# Tuning a nanobody against a PRC-barrel protein

The target is a PRC-barrel domain-containing protein from Actinomycetota, possibly one domain of a longer chain. The site combines helix and strand residues with several loops, including the C-terminal tail.

Target sequence: MVPRANDKDRNLVGSEAFDGELKGPWRDARGRKVLDIDGDEVGTLEELYVYEDVPAVHLLEVAGASRRFLIPVDAVTAVGEDGVSIEQSKDAVLGSPEFGPKDAPGPEASCAVYDYYGYPDPLALGEG

Starting nanobody: QVQLQESGGGLEQPGGSLRLSCATSGVTFRGYYLGWYRQAPGKQRELVATFRGRGIPIYADFVEGRFTISRDNAKNTVYLQMNGLRPEDTAVYYCHALERPRDSRTTYSYWGQGTQVTVSS

Folding the sequences together gives this model.
């Protein structure tokens, strides 16, 4: 996935910096465990990233034992009191691209994880 | 070959309800978006609601809890339950699929022909 020119102007912000409210089950999801396809713990959900102009969760930041991970929201199969479940194995998450320091991820980091996991480009909506 | 067929549109009074259906074929329900857009005359097509993968659906802010998207994966069908209809909901509603085939860097977009929803003022 190559970022488009217009996509360079869209900023991902963490949920604490977001000027609105998260909707539905995401409102209280930070701090919950993140569970892989087999129910094994991958880490703890530390942050949610949204685009400033579209208040929908785009990326999850997960603190694992060895490092932090970015996981596309597309991977999430359930958000419950016992945890946030994803459709990948823990090993697949461990192999995912590393991202930089604690600043919000940019378009390159977002594109890298979407390419790694093979999910559709969410910014291709409406191009048909 | 991907096909999307909408049904369930029609004429309704303000405060009324409609249920839209989108029958799909040639599309697997894993790892893609499947949902609904609308287009009123003279306006750009806009998102109403969509599933993003197998996860939690996303709704546009104007929905305000009035519409519910759902799906039946065994029947390859996605639904939009529309309650509390308003005249500004008048539009053609389109089923939309966004797919990235396995081992591809290309994202493909598919649209149905649309179904008219009219809410009298």
């Amino acid at each position: 996935m190559v970022p488009r020119a217009n996509d360079k102007d869209r900023n991902l912000v963490g949920s604490e910096a977001f000027d609105g409210e998260l909707k539905g089950p995401w409102r209280d999801a930070r701090g919950r465990k993140v569970l892989d396809i087999d129910g094994d713990e991958v880490g703890t959900l530390e942050e949610l990233y949204v685009y400033e102009d579209v208040p929908a969760v785009h990326l999850l930041e997960v603190a694992g034992a060895s490092r932090r991970f970015l996981i596309p929201v597309d991977a999430v199969t359930a958000v419950g009191e016992d945890g946030v479940s994803i459709e990948q194995s823990k090993d697949a998450v461990l192999g995912s691209p590393e991202f930089g320091p604690k600043d919000a991820p940019g378009p390159e980091a977002s594109c890298a994880v979407y390419d790694y996991y093979g999910y559709p480009d969410p910014l291709a909506l409406g191009e048909g | 070959q991907v096909q999307l067929q909408e049904s369930g549109g029609g004429l309704e009074q303000p405060g009324g309800s409609l249920r839209l259906s989108c029958a799909t074929s040639g599309v697997t329900f894993r790892g893609y978006y499947l949902g609904w857009y609308r287009q009123a005359p003279g306006k750009q097509r806009e998102l109403v609601a969509t599933f993003r993968g197998r996860g939690i659906p996303i709704y546009a802010d104007f929905v305000e809890g009035r519409f519910t998207i759902s799906r039946d994966n065994a029947k390859n069908t996605v639904y939009l339950q529309m309650n509390g209809l308003r005249p500004e909901d008048t539009a053609v509603y389109y089923c939309h699929a966004l797919e990235r085939p396995r081992d591809s860097r290309t994202t493909y977009s598919y649209w149905g022909q649309g179904t008219q929803v009219t809410v009298s003022s």

All structures and binding changes here are a computer model's predictions, with nothing measured. Numbering runs sequentially along each chain, without an antibody scheme.

At the start, binder Y33 and R52 engage target D74, while CDR3 lies along the target's D115 and tail. Each candidate is made from and compared with the template, the best design so far. Swaps always refer to the binder.

## CDR2 and the target's tail

The first candidate combines R54E and L98M. In CDR2, R54 forms a salt bridge with target E87, while L98 in CDR3 packs against target P120, A124 and L125. This is a much poorer predicted binder, with no reliable pose. Glutamate facing E87 would turn attraction into repulsion, though the methionine may contribute too.

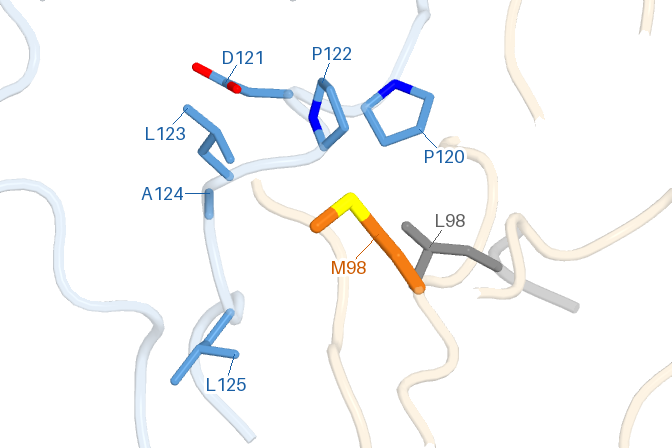
L98M beside target P120 to L125, with the old side chain gray, the new one orange and target residues blue. Throughout, dashed lines are the polar contacts of just the one model drawn; the description keeps to bonds found in a majority of the models.

S109H replaces a CDR3 serine that only grazes target G128. The candidate is a poorer predicted binder, and its placement is uncertain. A ring may be awkward here, but so faint a starting contact explains little.

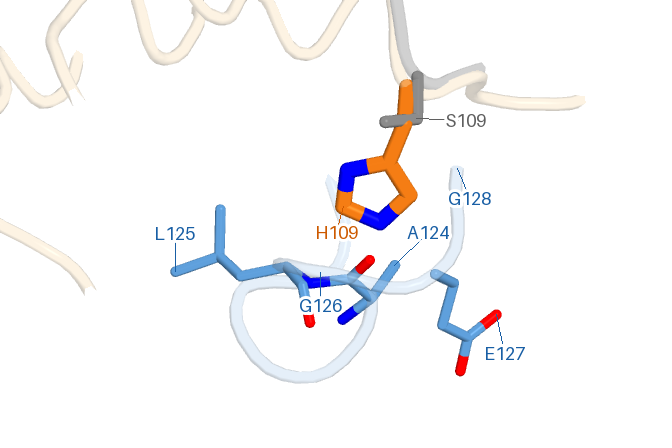
S109H laid onto the earlier pose, near target A124 to G128.

G55N adds a side chain in CDR2, where glycine brushes target V76. Predicted binding is about the same, so the template stays. The asparagine finds no lasting partner, and small gains and losses of packing elsewhere seem to cancel.

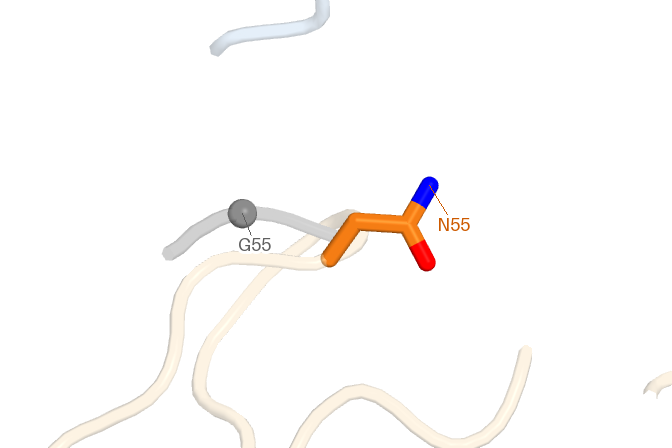
G55N, with the old binder laid onto the new pose and no target residue close enough to draw.

Next door, I56T changes an isoleucine resting against target W26 and V79. A poorer predicted binder results, without a dependable pose. In this template, a smaller, more polar side chain probably suits that hydrophobic patch less well.

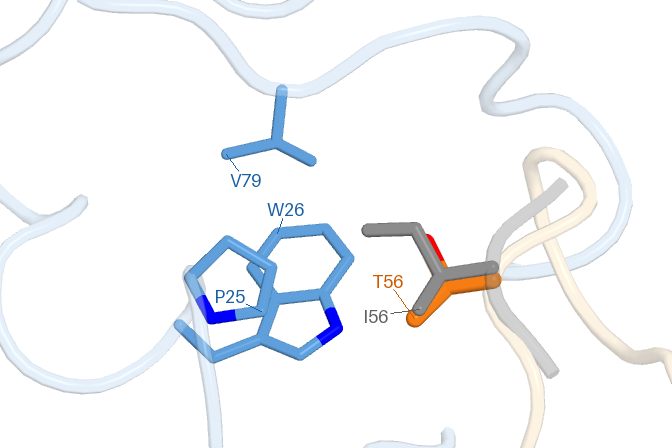
I56T laid onto the earlier pose, near target P25, W26 and V79.

## Around target D115 and the CDR2 flank

Y32Q and R100K come together. Y32 in CDR1 hardly reaches target P120. R100 in CDR3 forms a salt bridge with target D115, hydrogen-bonds to the backbone of Y114 and Y119, and packs against Y119 and P120.

The pair makes a better predicted binder and becomes the template. Q32 has no stable contact, while K100 keeps the salt bridge and lies against target G118, Y119 and P120. The pose shifts, bringing binder F29 onto target P120 and binder R105 onto target D115. Lysine may allow better seating while preserving the charge, but neither swap is tested alone.

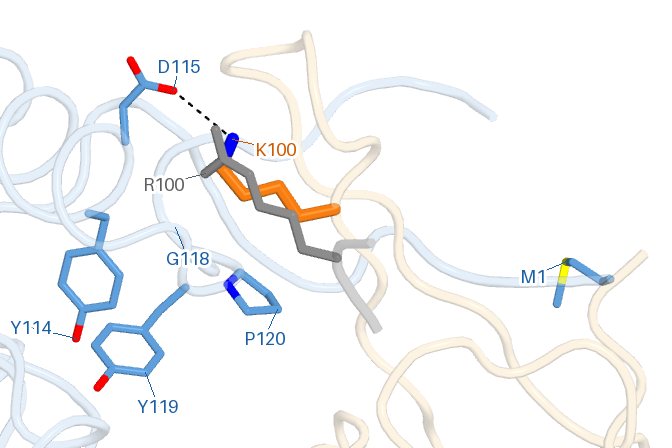
R100K among target Y114, D115, G118, Y119 and P120.

I56V and R105T shorten the side chains touching target V79 and D115, respectively. This candidate is a far poorer predicted binder and has no convincing pose. Removing a positive charge beside D115 is a plausible cause, although the effects cannot be separated.

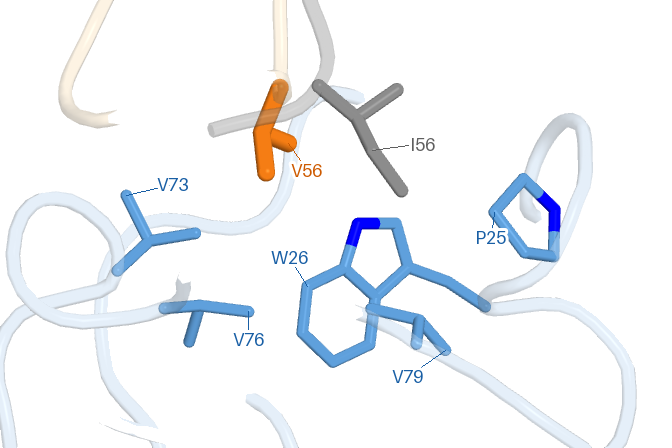
I56V near target W26, V73, V76 and V79.

I58E alters the CDR2 residue lying against target A56. The swap gives a much poorer predicted binder, whose position is unresolved. Presumably a carboxylate is costly to bury against this small nonpolar surface.

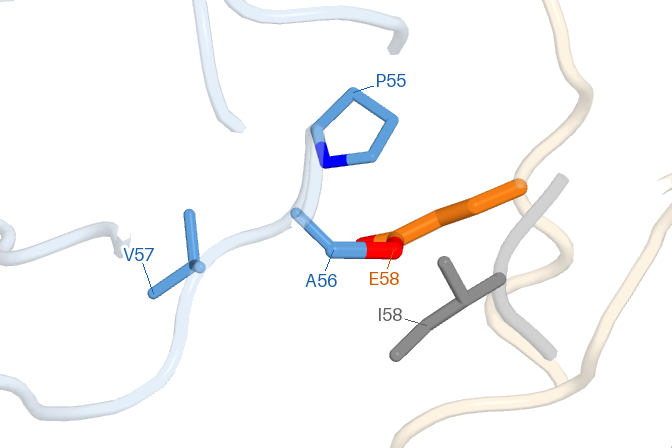
I58E beside target P55, A56 and V57.

Back in CDR3, E99Q accompanies T107D. E99 has no regular partner, whereas T107 packs against target P120, D121 and L125 and hydrogen-bonds to the tail's backbone. The result is a far poorer predicted binder that cannot be placed with confidence. Aspartate is the likelier culprit, since it brings negative charge close to target D121.

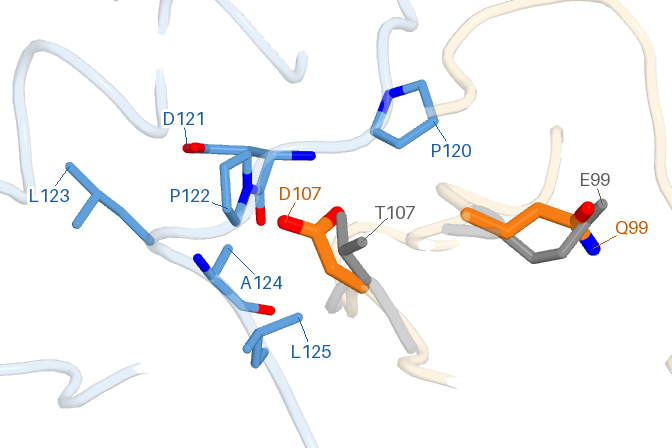
T107D and E99Q laid onto the earlier pose, beside target P120 to L125.

## CDR1 and the neighboring loop contacts

G31K is paired with S109H. G31 in CDR1 makes no consistent contact, and S109 now skims target A5 and L125. Together they make a much poorer predicted binder. K31 hydrogen-bonds to the backbone of target Y117 and packs against Y119, while H109 meets target A124. But the pose moves, and binder F29, I56 and R105 lose their packing. The new contacts apparently fail to repay that disruption.

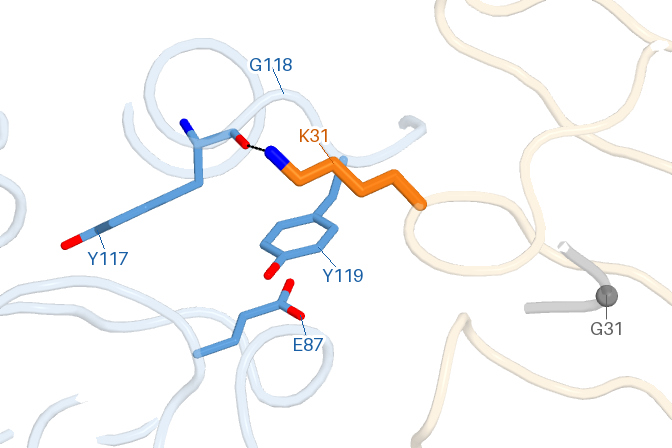
G31K near target E87 and Y117 to Y119, with the old binder laid onto the new pose.

Another candidate combines R52I with T107D, again replacing the threonine on the tail. R52 in CDR2 forms a salt bridge with target D74, hydrogen-bonds to Y114 and packs against V73 and P122. This too is a far poorer predicted binder, lacking a trustworthy pose. Isoleucine cannot supply arginine's polar bonds, but T107D clouds the blame.

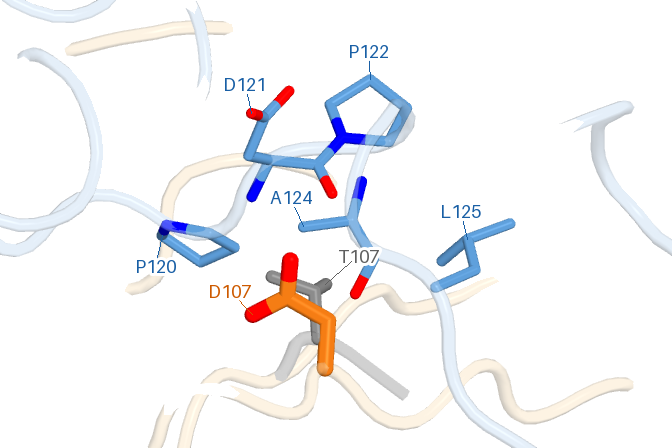
T107D laid onto the earlier pose, near target P120, D121, P122, A124 and L125.

G55D and I58S change a glycine grazing target V76 and T77 and the isoleucine on target A56. The outcome is a much poorer predicted binder. D55 finds no stable partner, S58 scarcely reaches target P55 and A56, and binder R52 loses packing against target D74 and P122. As with I58E, the loss suggests that position 58 needs nonpolar bulk, although the added acid may also hurt.

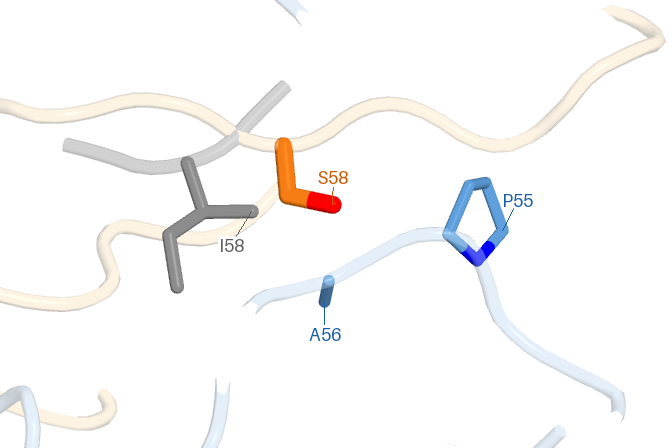
I58S beside target P55 and A56.

F29K in CDR1 and L98P in CDR3 replace residues that both lean on target P120. This candidate is a better predicted binder and takes over as the template. K29 has no steady partner here, but P98 sits against target P120 and P122.

As the pose shifts, binder Y33 meets target P122, and framework Y37 hydrogen-bonds to that proline's backbone and packs against target L125. Some packing is lost, including binder I56 against target V79. A compact, rigid proline may let the tail settle closer to the framework, though the gain belongs to the pair.

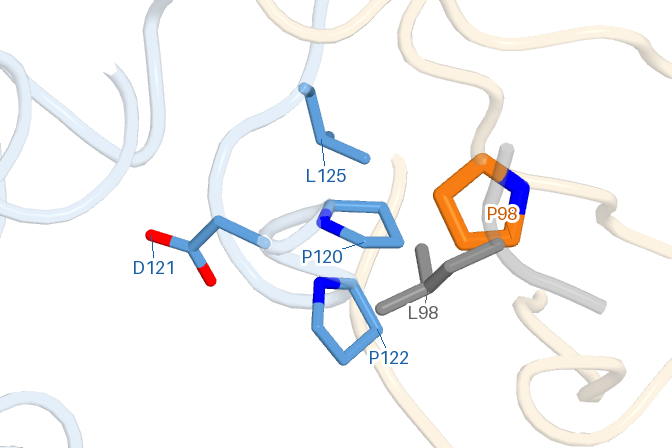
L98P beside target P120, D121, P122 and L125.

## CDR3 and the edge of CDR2

Q32K comes with the reversal K100R. Q32 is not engaged, while K100 forms the salt bridge with target D115 and packs against G118 and P120. The combination is a poorer predicted binder. K32 stays unengaged, and R100 touches target G118 and hydrogen-bonds to the backbone of D115, without the salt bridge. Arginine made that bridge in the starting design, so lysine's apparent advantage may depend on the pose.

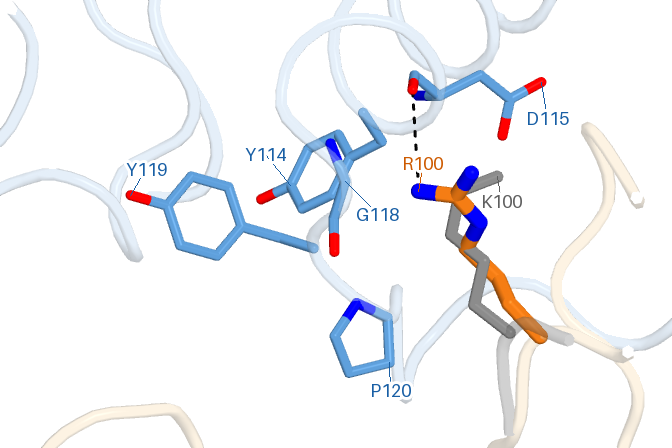
K100R among target Y114, D115, G118, Y119 and P120.

R105F and T107P replace the arginine against target D115 and the threonine that touches target P120 and hydrogen-bonds to the backbone of D121. They yield a poorer predicted binder. F105 still touches target D115, but P107 loses contact and binder K100 gives up some packing. Phenylalanine offers the acid no countercharge, and proline cannot donate a hydrogen bond, so either could be responsible.

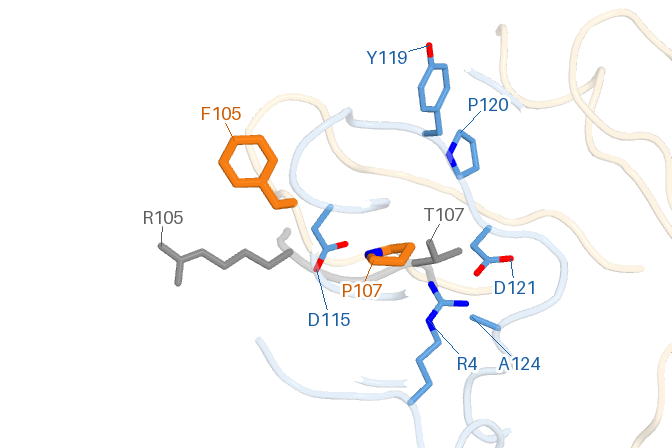
T107P and R105F near target D115, Y119, P120, D121 and A124.

I56V is now tried alone, where the isoleucine no longer has a steady target contact. It is a better predicted binder and becomes the template. Valine has no lasting partner either, so the contacts do not explain the gain. Its earlier poor showing came alongside R105T and in a different pose.

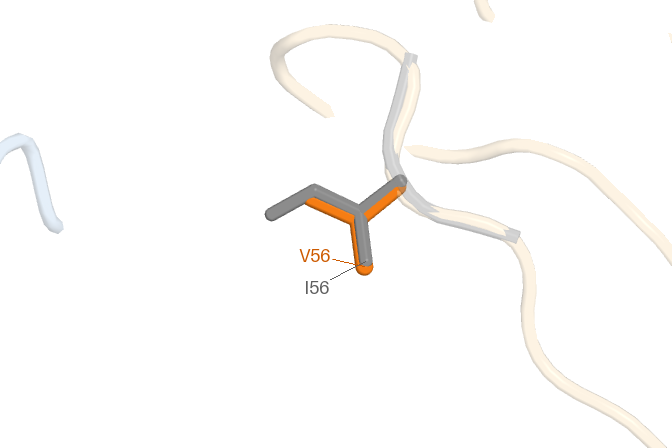
I56V, with no target residue close enough to draw.

## The whole interface

The best design carries F29K, Y32Q, I56V, L98P and R100K. It is a far better predicted binder than the start, with a confidently modelled interface in which binder K29 now reaches target P120.

Final sequence: QVQLQESGGGLEQPGGSLRLSCATSGVTKRGQYLGWYRQAPGKQRELVATFRGRGVPIYADFVEGRFTISRDNAKNTVYLQMNGLRPEDTAVYYCHAPEKPRDSRTTYSYWGQGTQVTVSS

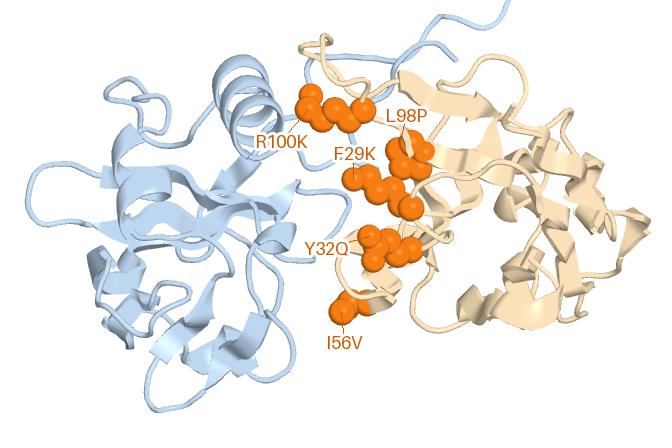
The final complex, with the target pale blue, the binder pale orange and side chains that differ from the start as orange spheres.

The predictions favor positive side chains facing the target's acids: binder R52 at D74, R54 at E87, and K100 and R105 at D115. They also favor close packing on the target's P120 to L125 stretch, supplied by binder Y33, Y37 and P98, with T107 hydrogen-bonding to the tail's backbone. Binder position 58 appears to need a hydrophobic side chain against target A56, while valine is preferred to isoleucine at 56 in the final setting.

The predictions argue against acids at binder positions 54, 58 and 107, histidine at 109, and removing the charge at 52 or 105. Only I58E and S109H among these were tested alone, so the other warnings are less certain.